Interviewer: What surface does this minibinder cover on its target, the flowering-plant vacuolar protein sorting-associated protein 9A-like?

The target sequence is: MEGSSPSAPPLAWHHFLDRMRHPSAADLVRSIKSFVVSFSNAAPDPEKDSAAVQEFLANMEAAFRAHTLWAGSSEEELENAGEVIFLYPLQL

The starting binder is: MSKKTKKIIEEILASLLNELRKILKDIPEDVEGWKELADELIKSARRNLAKFSGEEAELLVQFILEIILEQIEEAVEEKKKKKKKKKK

Computed backbone of the complex, before any changes:
Amino acid sequence: MEGSSPSAPPLAWHHFLDRMRHPSAADLVRSIKSFVVSFSNAAPDPEKDSAAVQEFLANMEAAFRAHTLWAGSSEEELENAGEVIFLYPLQL
Amino acid sequence: MSKKTKKIIEEILASLLNELRKILKDIPEDVEGWKELADELIKSARRNLAKFSGEEAELLVQFILEIILEQIEEAVEEKKKKKKKKKK
Repeated sequence: MEGSSPSAPPLAWHHFLDRMRHPSAADLVRSIKSFVVSFSNAAPDPEKDSAAVQEFLANMEAAFRAHTLWAGSSEEELENAGEVIFLYPLQL
Repeated sequence: MSKKTKKIIEEILASLLNELRKILKDIPEDVEGWKELADELIKSARRNLAKFSGEEAELLVQFILEIILEQIEEAVEEKKKKKKKKKK
């Protein structure tokens, strides 16, 4: 590999990125970017900031589990995905 | 993910987003210094998250950290672009 990055991400990270690039995840990615921008434009307020992050993380976790049933039901989704995991690279 | 781990992740993310707020309000001409500081903070947060678990919440935080870094780079690039275009 030419230009190997100093911190090459693990295979789980690459699968996560591939999922986020899928057209069906476009609204999710847009929501994440919108949250980052909106948060950065808002005036600092420790209580509101903490509540906003907490709610955002909870929503994102639910969206990931529902949207990426592969991660929550990987054995069944792997059977239907048509791509078979042959080795342990997805574990780390 | 345990309630304690989730709370720690929430605090880390809020802290990083507050740092982004400060950086975006006061971006100096010297972008390399700010990029190094932000990158070091993001790497440290990433390593701490990896120690706790590899759950999807931690991957999301890592994704958001990458977005934060990209927002900083885009803001600096737009600043440089405006300066060059204003010179006739």

Designer: A largely helical, hydrophobic face. Binder helix 1 lies against target V53, L57 and F39, while helix 3 covers target W13, F16 and I32. All structures and outcomes here are computed, not measured.

Interviewer: Replacements always refer to the binder. What does E56→T/F63→S do?

Designer: It is predicted to bind far worse than the start. Binder F63 sits among target W13, F16, L17, M20 and I32, whereas binder E56 is peripheral. Small, polar serine probably leaves that pocket empty, though the replacements aren't separated.

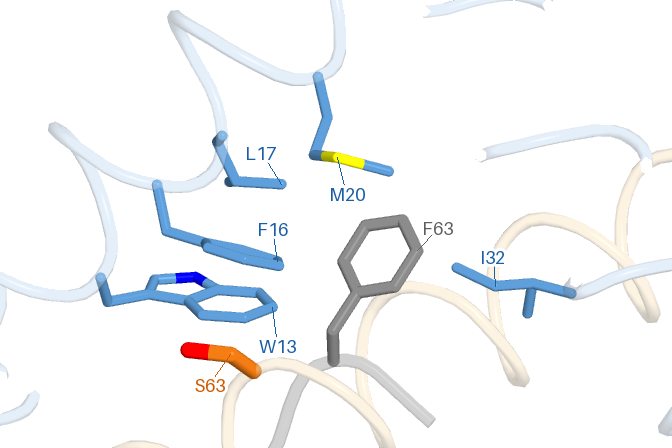
F63→S is shown with the old side chain gray, the new one orange, and target W13, F16, L17, M20 and I32 blue. Only one of the repeated predictions is pictured each time, with dashes for its possible hydrogen bonds; the text counts only contacts that most of the models share.

Interviewer: And E56→Y/F63→L/I68→L?

Designer: Computed binding drops steeply, and the binder cannot be placed reliably. Leucine is hydrophobic but may not replace the broad phenylalanine ring. The replacements at the rim could also contribute.

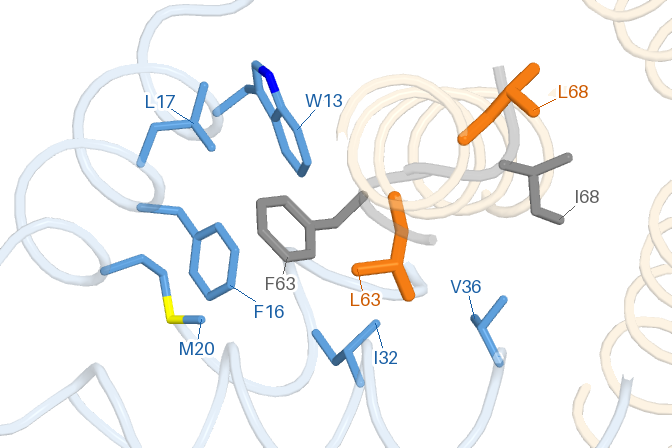
F63→L/I68→L appears with target W13, F16, I32 and V36.

Interviewer: What about E10→H/F63→L?

Designer: It ranks worse, with no dependable structure. The ring is missing again, but binder E10, which lies along target V53, Q54 and L57, changes too, so either could be responsible.

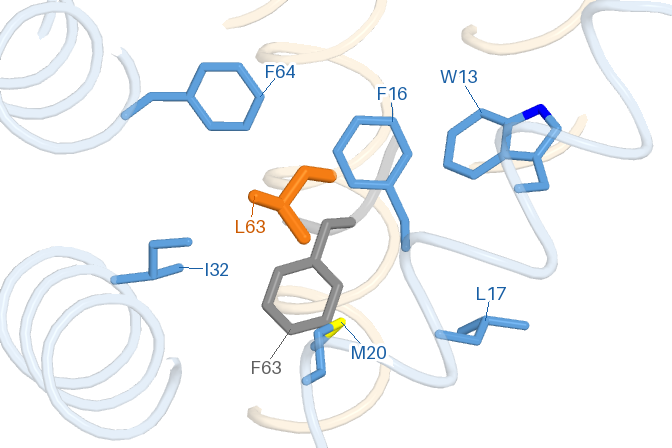
Target W13, F16, M20 and I32 are drawn around F63→L.

Interviewer: How does L17→S/L59→Y fare?

Designer: The modelled interface deteriorates badly. Binder L17 normally rests against target F35, V36 and F39, and binder L59 against target W13 and F16. Serine may give up hydrophobic burial and tyrosine may crowd, but their contacts are uncertain.

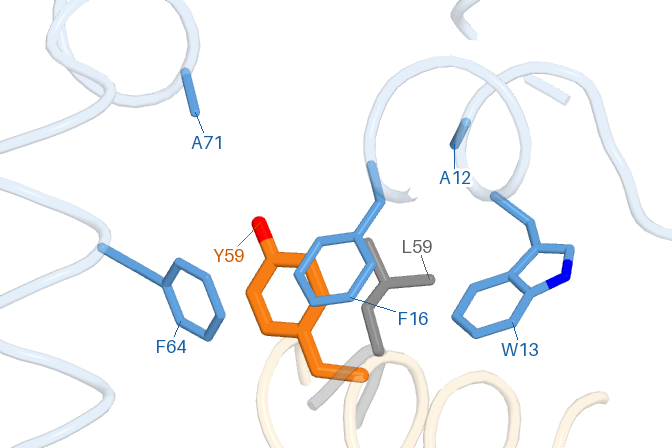
L59→Y is overlaid on the earlier pose beside target W13 and F16.

Interviewer: And the step L60→F/I68→V?

Designer: It ranks about the same, so the start remains the current lead. The binder shifts, and its position 60 trades target M60 and F64 for F56 and L57, apparently an even hydrophobic exchange. Binder position 68 loses only a glancing contact with target V36.

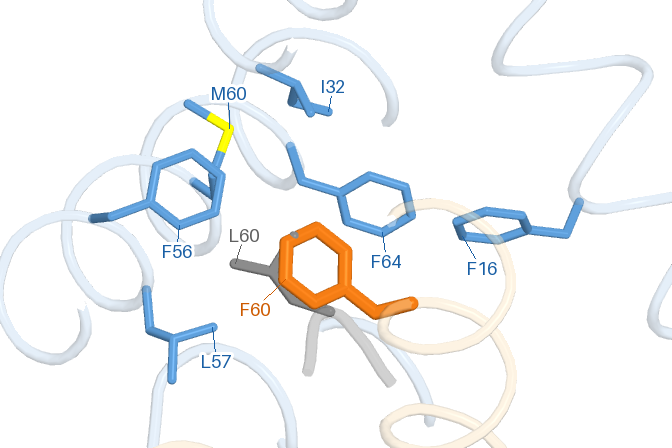
L60→F is shown among target F56, L57, M60 and F64.

Interviewer: What happens with L59→K/Q71→M?

Designer: Computed binding goes down, and the placement becomes uncertain. Lysine's charge may be unwelcome beside the rings of target W13 and F16. Binder Q71 only skims target V36 and V37, though its replacement could matter.

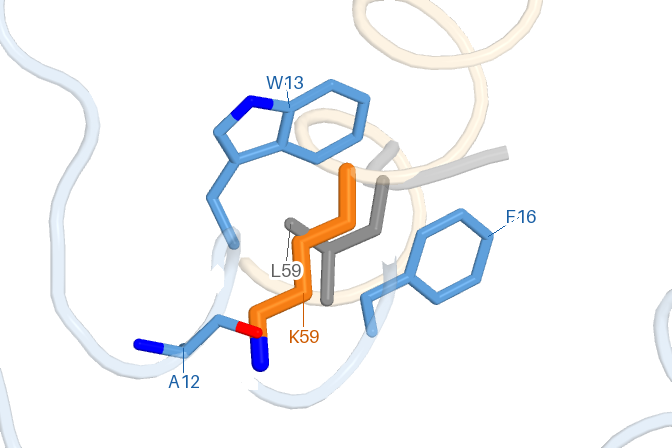
L59→K is superimposed on the earlier pose near target A12, W13 and F16.

Interviewer: And R21→W/I68→W?

Designer: That ranks far worse, without a trustworthy arrangement. Binder R21 forms a salt bridge with target D49 and hydrogen bonds to the backbone of target F39 and A42. Tryptophan cannot reproduce that network, and added bulk near target V36 may compound the loss.

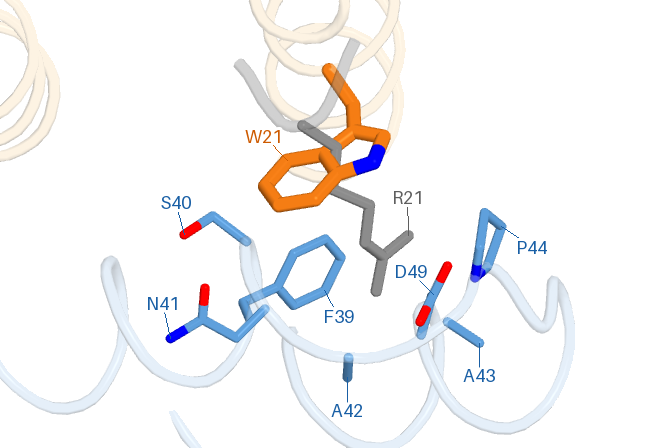
R21→W is laid onto the earlier pose with target F39, A42 and D49.

Interviewer: What about A14→L/L59→N?

Designer: It is predicted to bind better and becomes the current lead. Where alanine just grazes target V53, binder L14 reaches target F39, D49, S50 and V53, plausibly filling a gap. Binder N59 keeps target F16 but lets go of W13. Binder E10 also trades contact with target L57 for hydrogen bonds to S50 and Q54. Neither replacement can take sole credit.

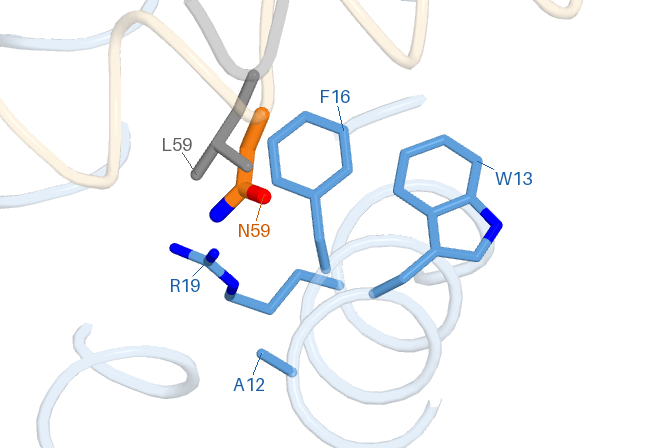
L59→N appears beside target A12, W13, F16 and R19.

Interviewer: From there, L24→D/E56→L?

Designer: The modelled interface deteriorates. The old side chains brush target S40 and R19 respectively, and neither new one holds a contact. The binder shifts and its L60 leaves target F64, but the contacts don't reveal why.

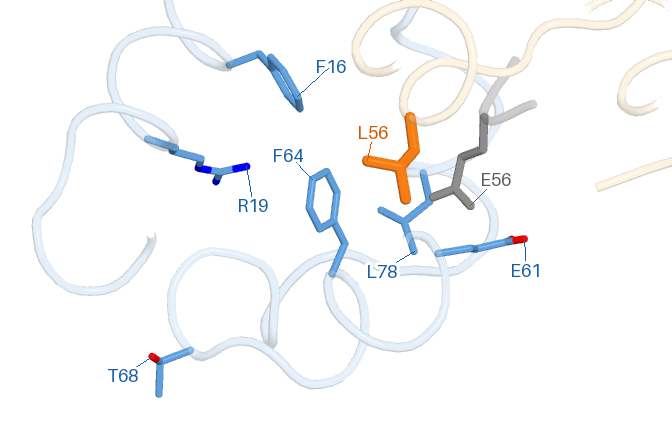
E56→L is drawn with target F16, R19 and F64.

Interviewer: How does R21→Y/L60→E compare?

Designer: It is predicted to bind far worse, with no reliable placement. Tyrosine removes the charge that pairs with target D49, while glutamate brings a charge to where leucine meets target F64. Both are plausible costs.

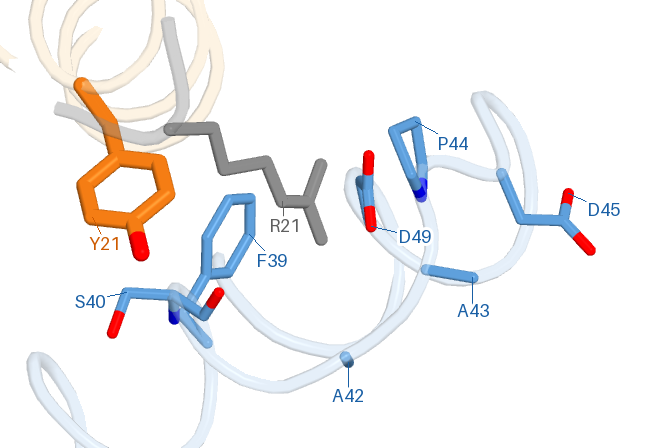
R21→Y is overlaid on the earlier pose near target F39, P44 and D49.

Interviewer: And Q62→E/Q71→R?

Designer: Computed binding is essentially unchanged, and the current lead stays. Binder E62 lies against target W13 as glutamine does, and binder position 71 loses only faint contacts.

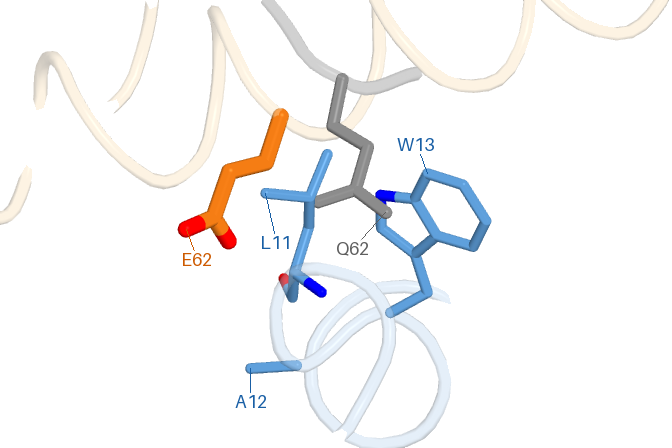
Q62→E is shown beside target L11, A12 and W13.

Interviewer: What does Q62→Y/I67→V do?

Designer: It ranks about level and isn't kept. Tyrosine also meets target W13, suggesting a tolerant position. In a shifted arrangement, the shorter valine loses target I32 but retains K33 and V36.

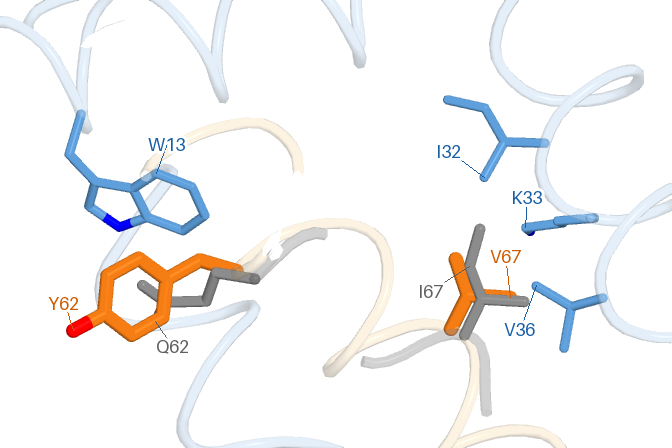
Q62→Y/I67→V appears with target W13, I32, K33 and V36.

Interviewer: And the step L14→I/I64→F?

Designer: Computed binding goes down. Isoleucine, branching closer to the backbone, keeps target S50 and V53 but misses F39 and D49. Binder position 64 adds target I32 to F56, yet the binder moves and its N59, L60 and F63 lose contacts. Shape seems to matter beyond hydrophobicity.

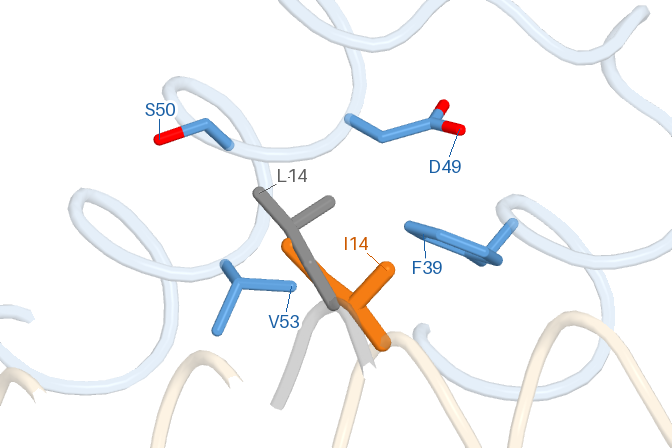
Target F39, D49, S50 and V53 are drawn around L14→I.

Interviewer: What about L17→I/R21→M/E55→K?

Designer: It ranks far worse, leaving the new contacts unclear. Methionine cannot supply arginine's polar bonds, and isoleucine may fit poorly by target F35 and F39. Binder E55, in a loop, hardly reaches target A12.

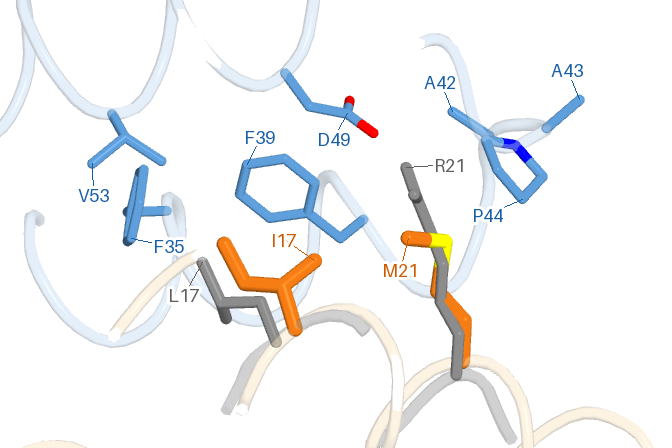
L17→I/R21→M is shown with target F35, F39, A42 and D49.

Interviewer: How does L13→A/E56→L/Q62→M fare?

Designer: The modelled interface improves, making this the current lead. Binder L56 now nestles against target F16 and F64, suitable partners for leucine. Binder M62 keeps target W13, while binder A13 largely withdraws from target V53, F56 and L57. E56→L finds no steady partner when paired with L24→D, so its value apparently depends on context.

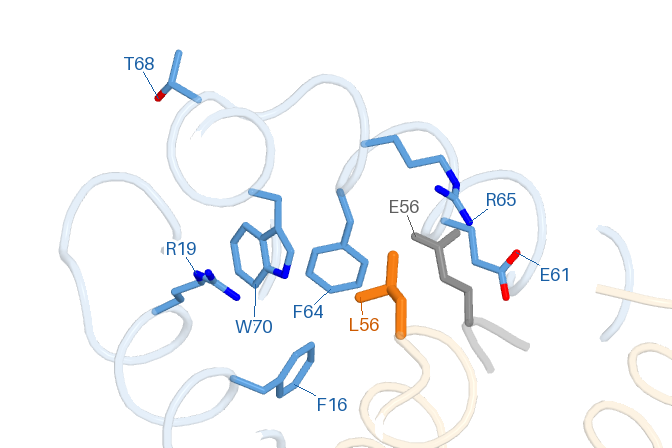
E56→L appears among target F16, R19, F64 and W70.

Interviewer: And L17→A/R21→H/E74→K?

Designer: Computed binding falls sharply, and no credible arrangement emerges. Alanine probably underfills the patch at target F35, V36 and F39, and histidine is shorter than arginine and mostly neutral. Binder E74 has no lasting contact to lose.

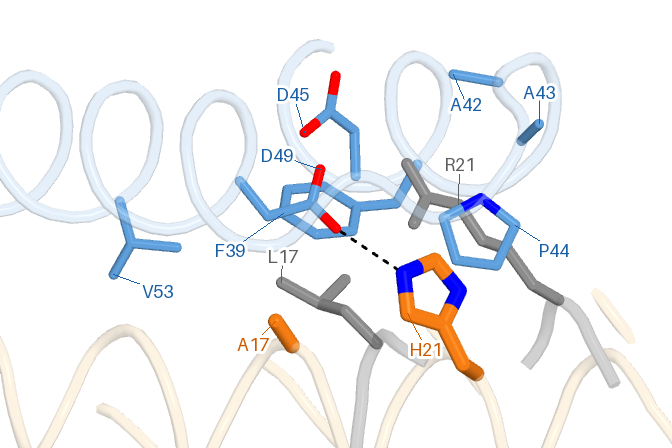
L17→A/R21→H is drawn with target F39, A42, P44 and D49.

Interviewer: What about L20→Q/E66→L?

Designer: It ranks better and becomes the current lead. Binder E66 only grazes target W13, whereas leucine settles against target W13, F86 and L92. Binder Q20 has a looser contact with target S40 than leucine does. The added hydrophobic burial is the likelier cause, though it isn't isolated.

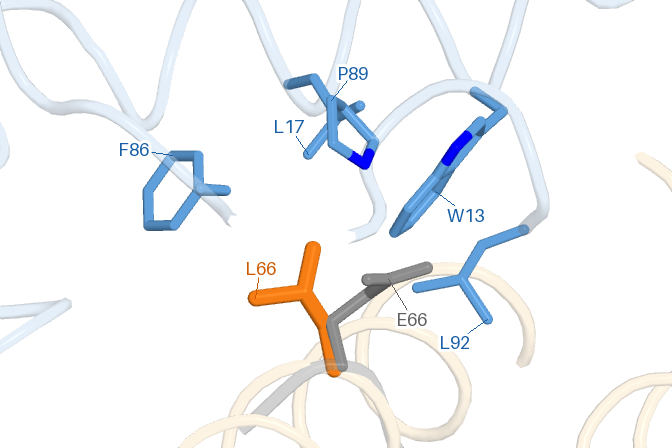
E66→L is shown with target W13, F86, P89 and L92.

Interviewer: Which design is best overall?

Designer: That one, which is predicted to bind far better than the start and has a confidently modelled interface. It carries L13→A/A14→L/L20→Q/E56→L/L59→N/Q62→M/E66→L.

Its sequence is: MSKKTKKIIEEIALSLLNEQRKILKDIPEDVEGWKELADELIKSARRNLAKFSGELAENLVMFILLIILEQIEEAVEEKKKKKKKKKK

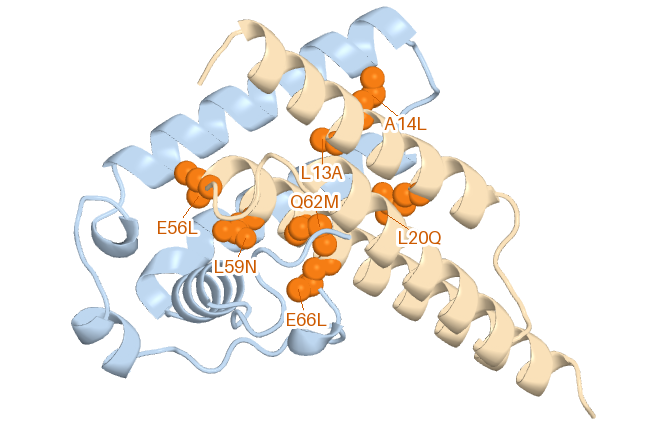
The whole final complex shows the target pale blue, the binder pale orange, and side chains that differ from the start as orange spheres.

Interviewer: So what does this target want from a binder?

Designer: On binder helix 1, the predictions favor leucines at 14 and 17 around target F39, and arginine at 21 for target D49 and the nearby backbone. On helix 3, they favor phenylalanine at 63 in the pocket lined by target W13 and F16, with hydrophobic side chains at binder 56, 60, 66 and 67. Binder position 62 tolerates variety, and 59 accepts asparagine.

Because replacements come in groups, these preferences are inferences. Still, every step that replaces binder L17, R21 or F63 ranks worse. The predictions favor keeping them, and avoiding charge at binder 59 and 60, where the target presents aromatic rings.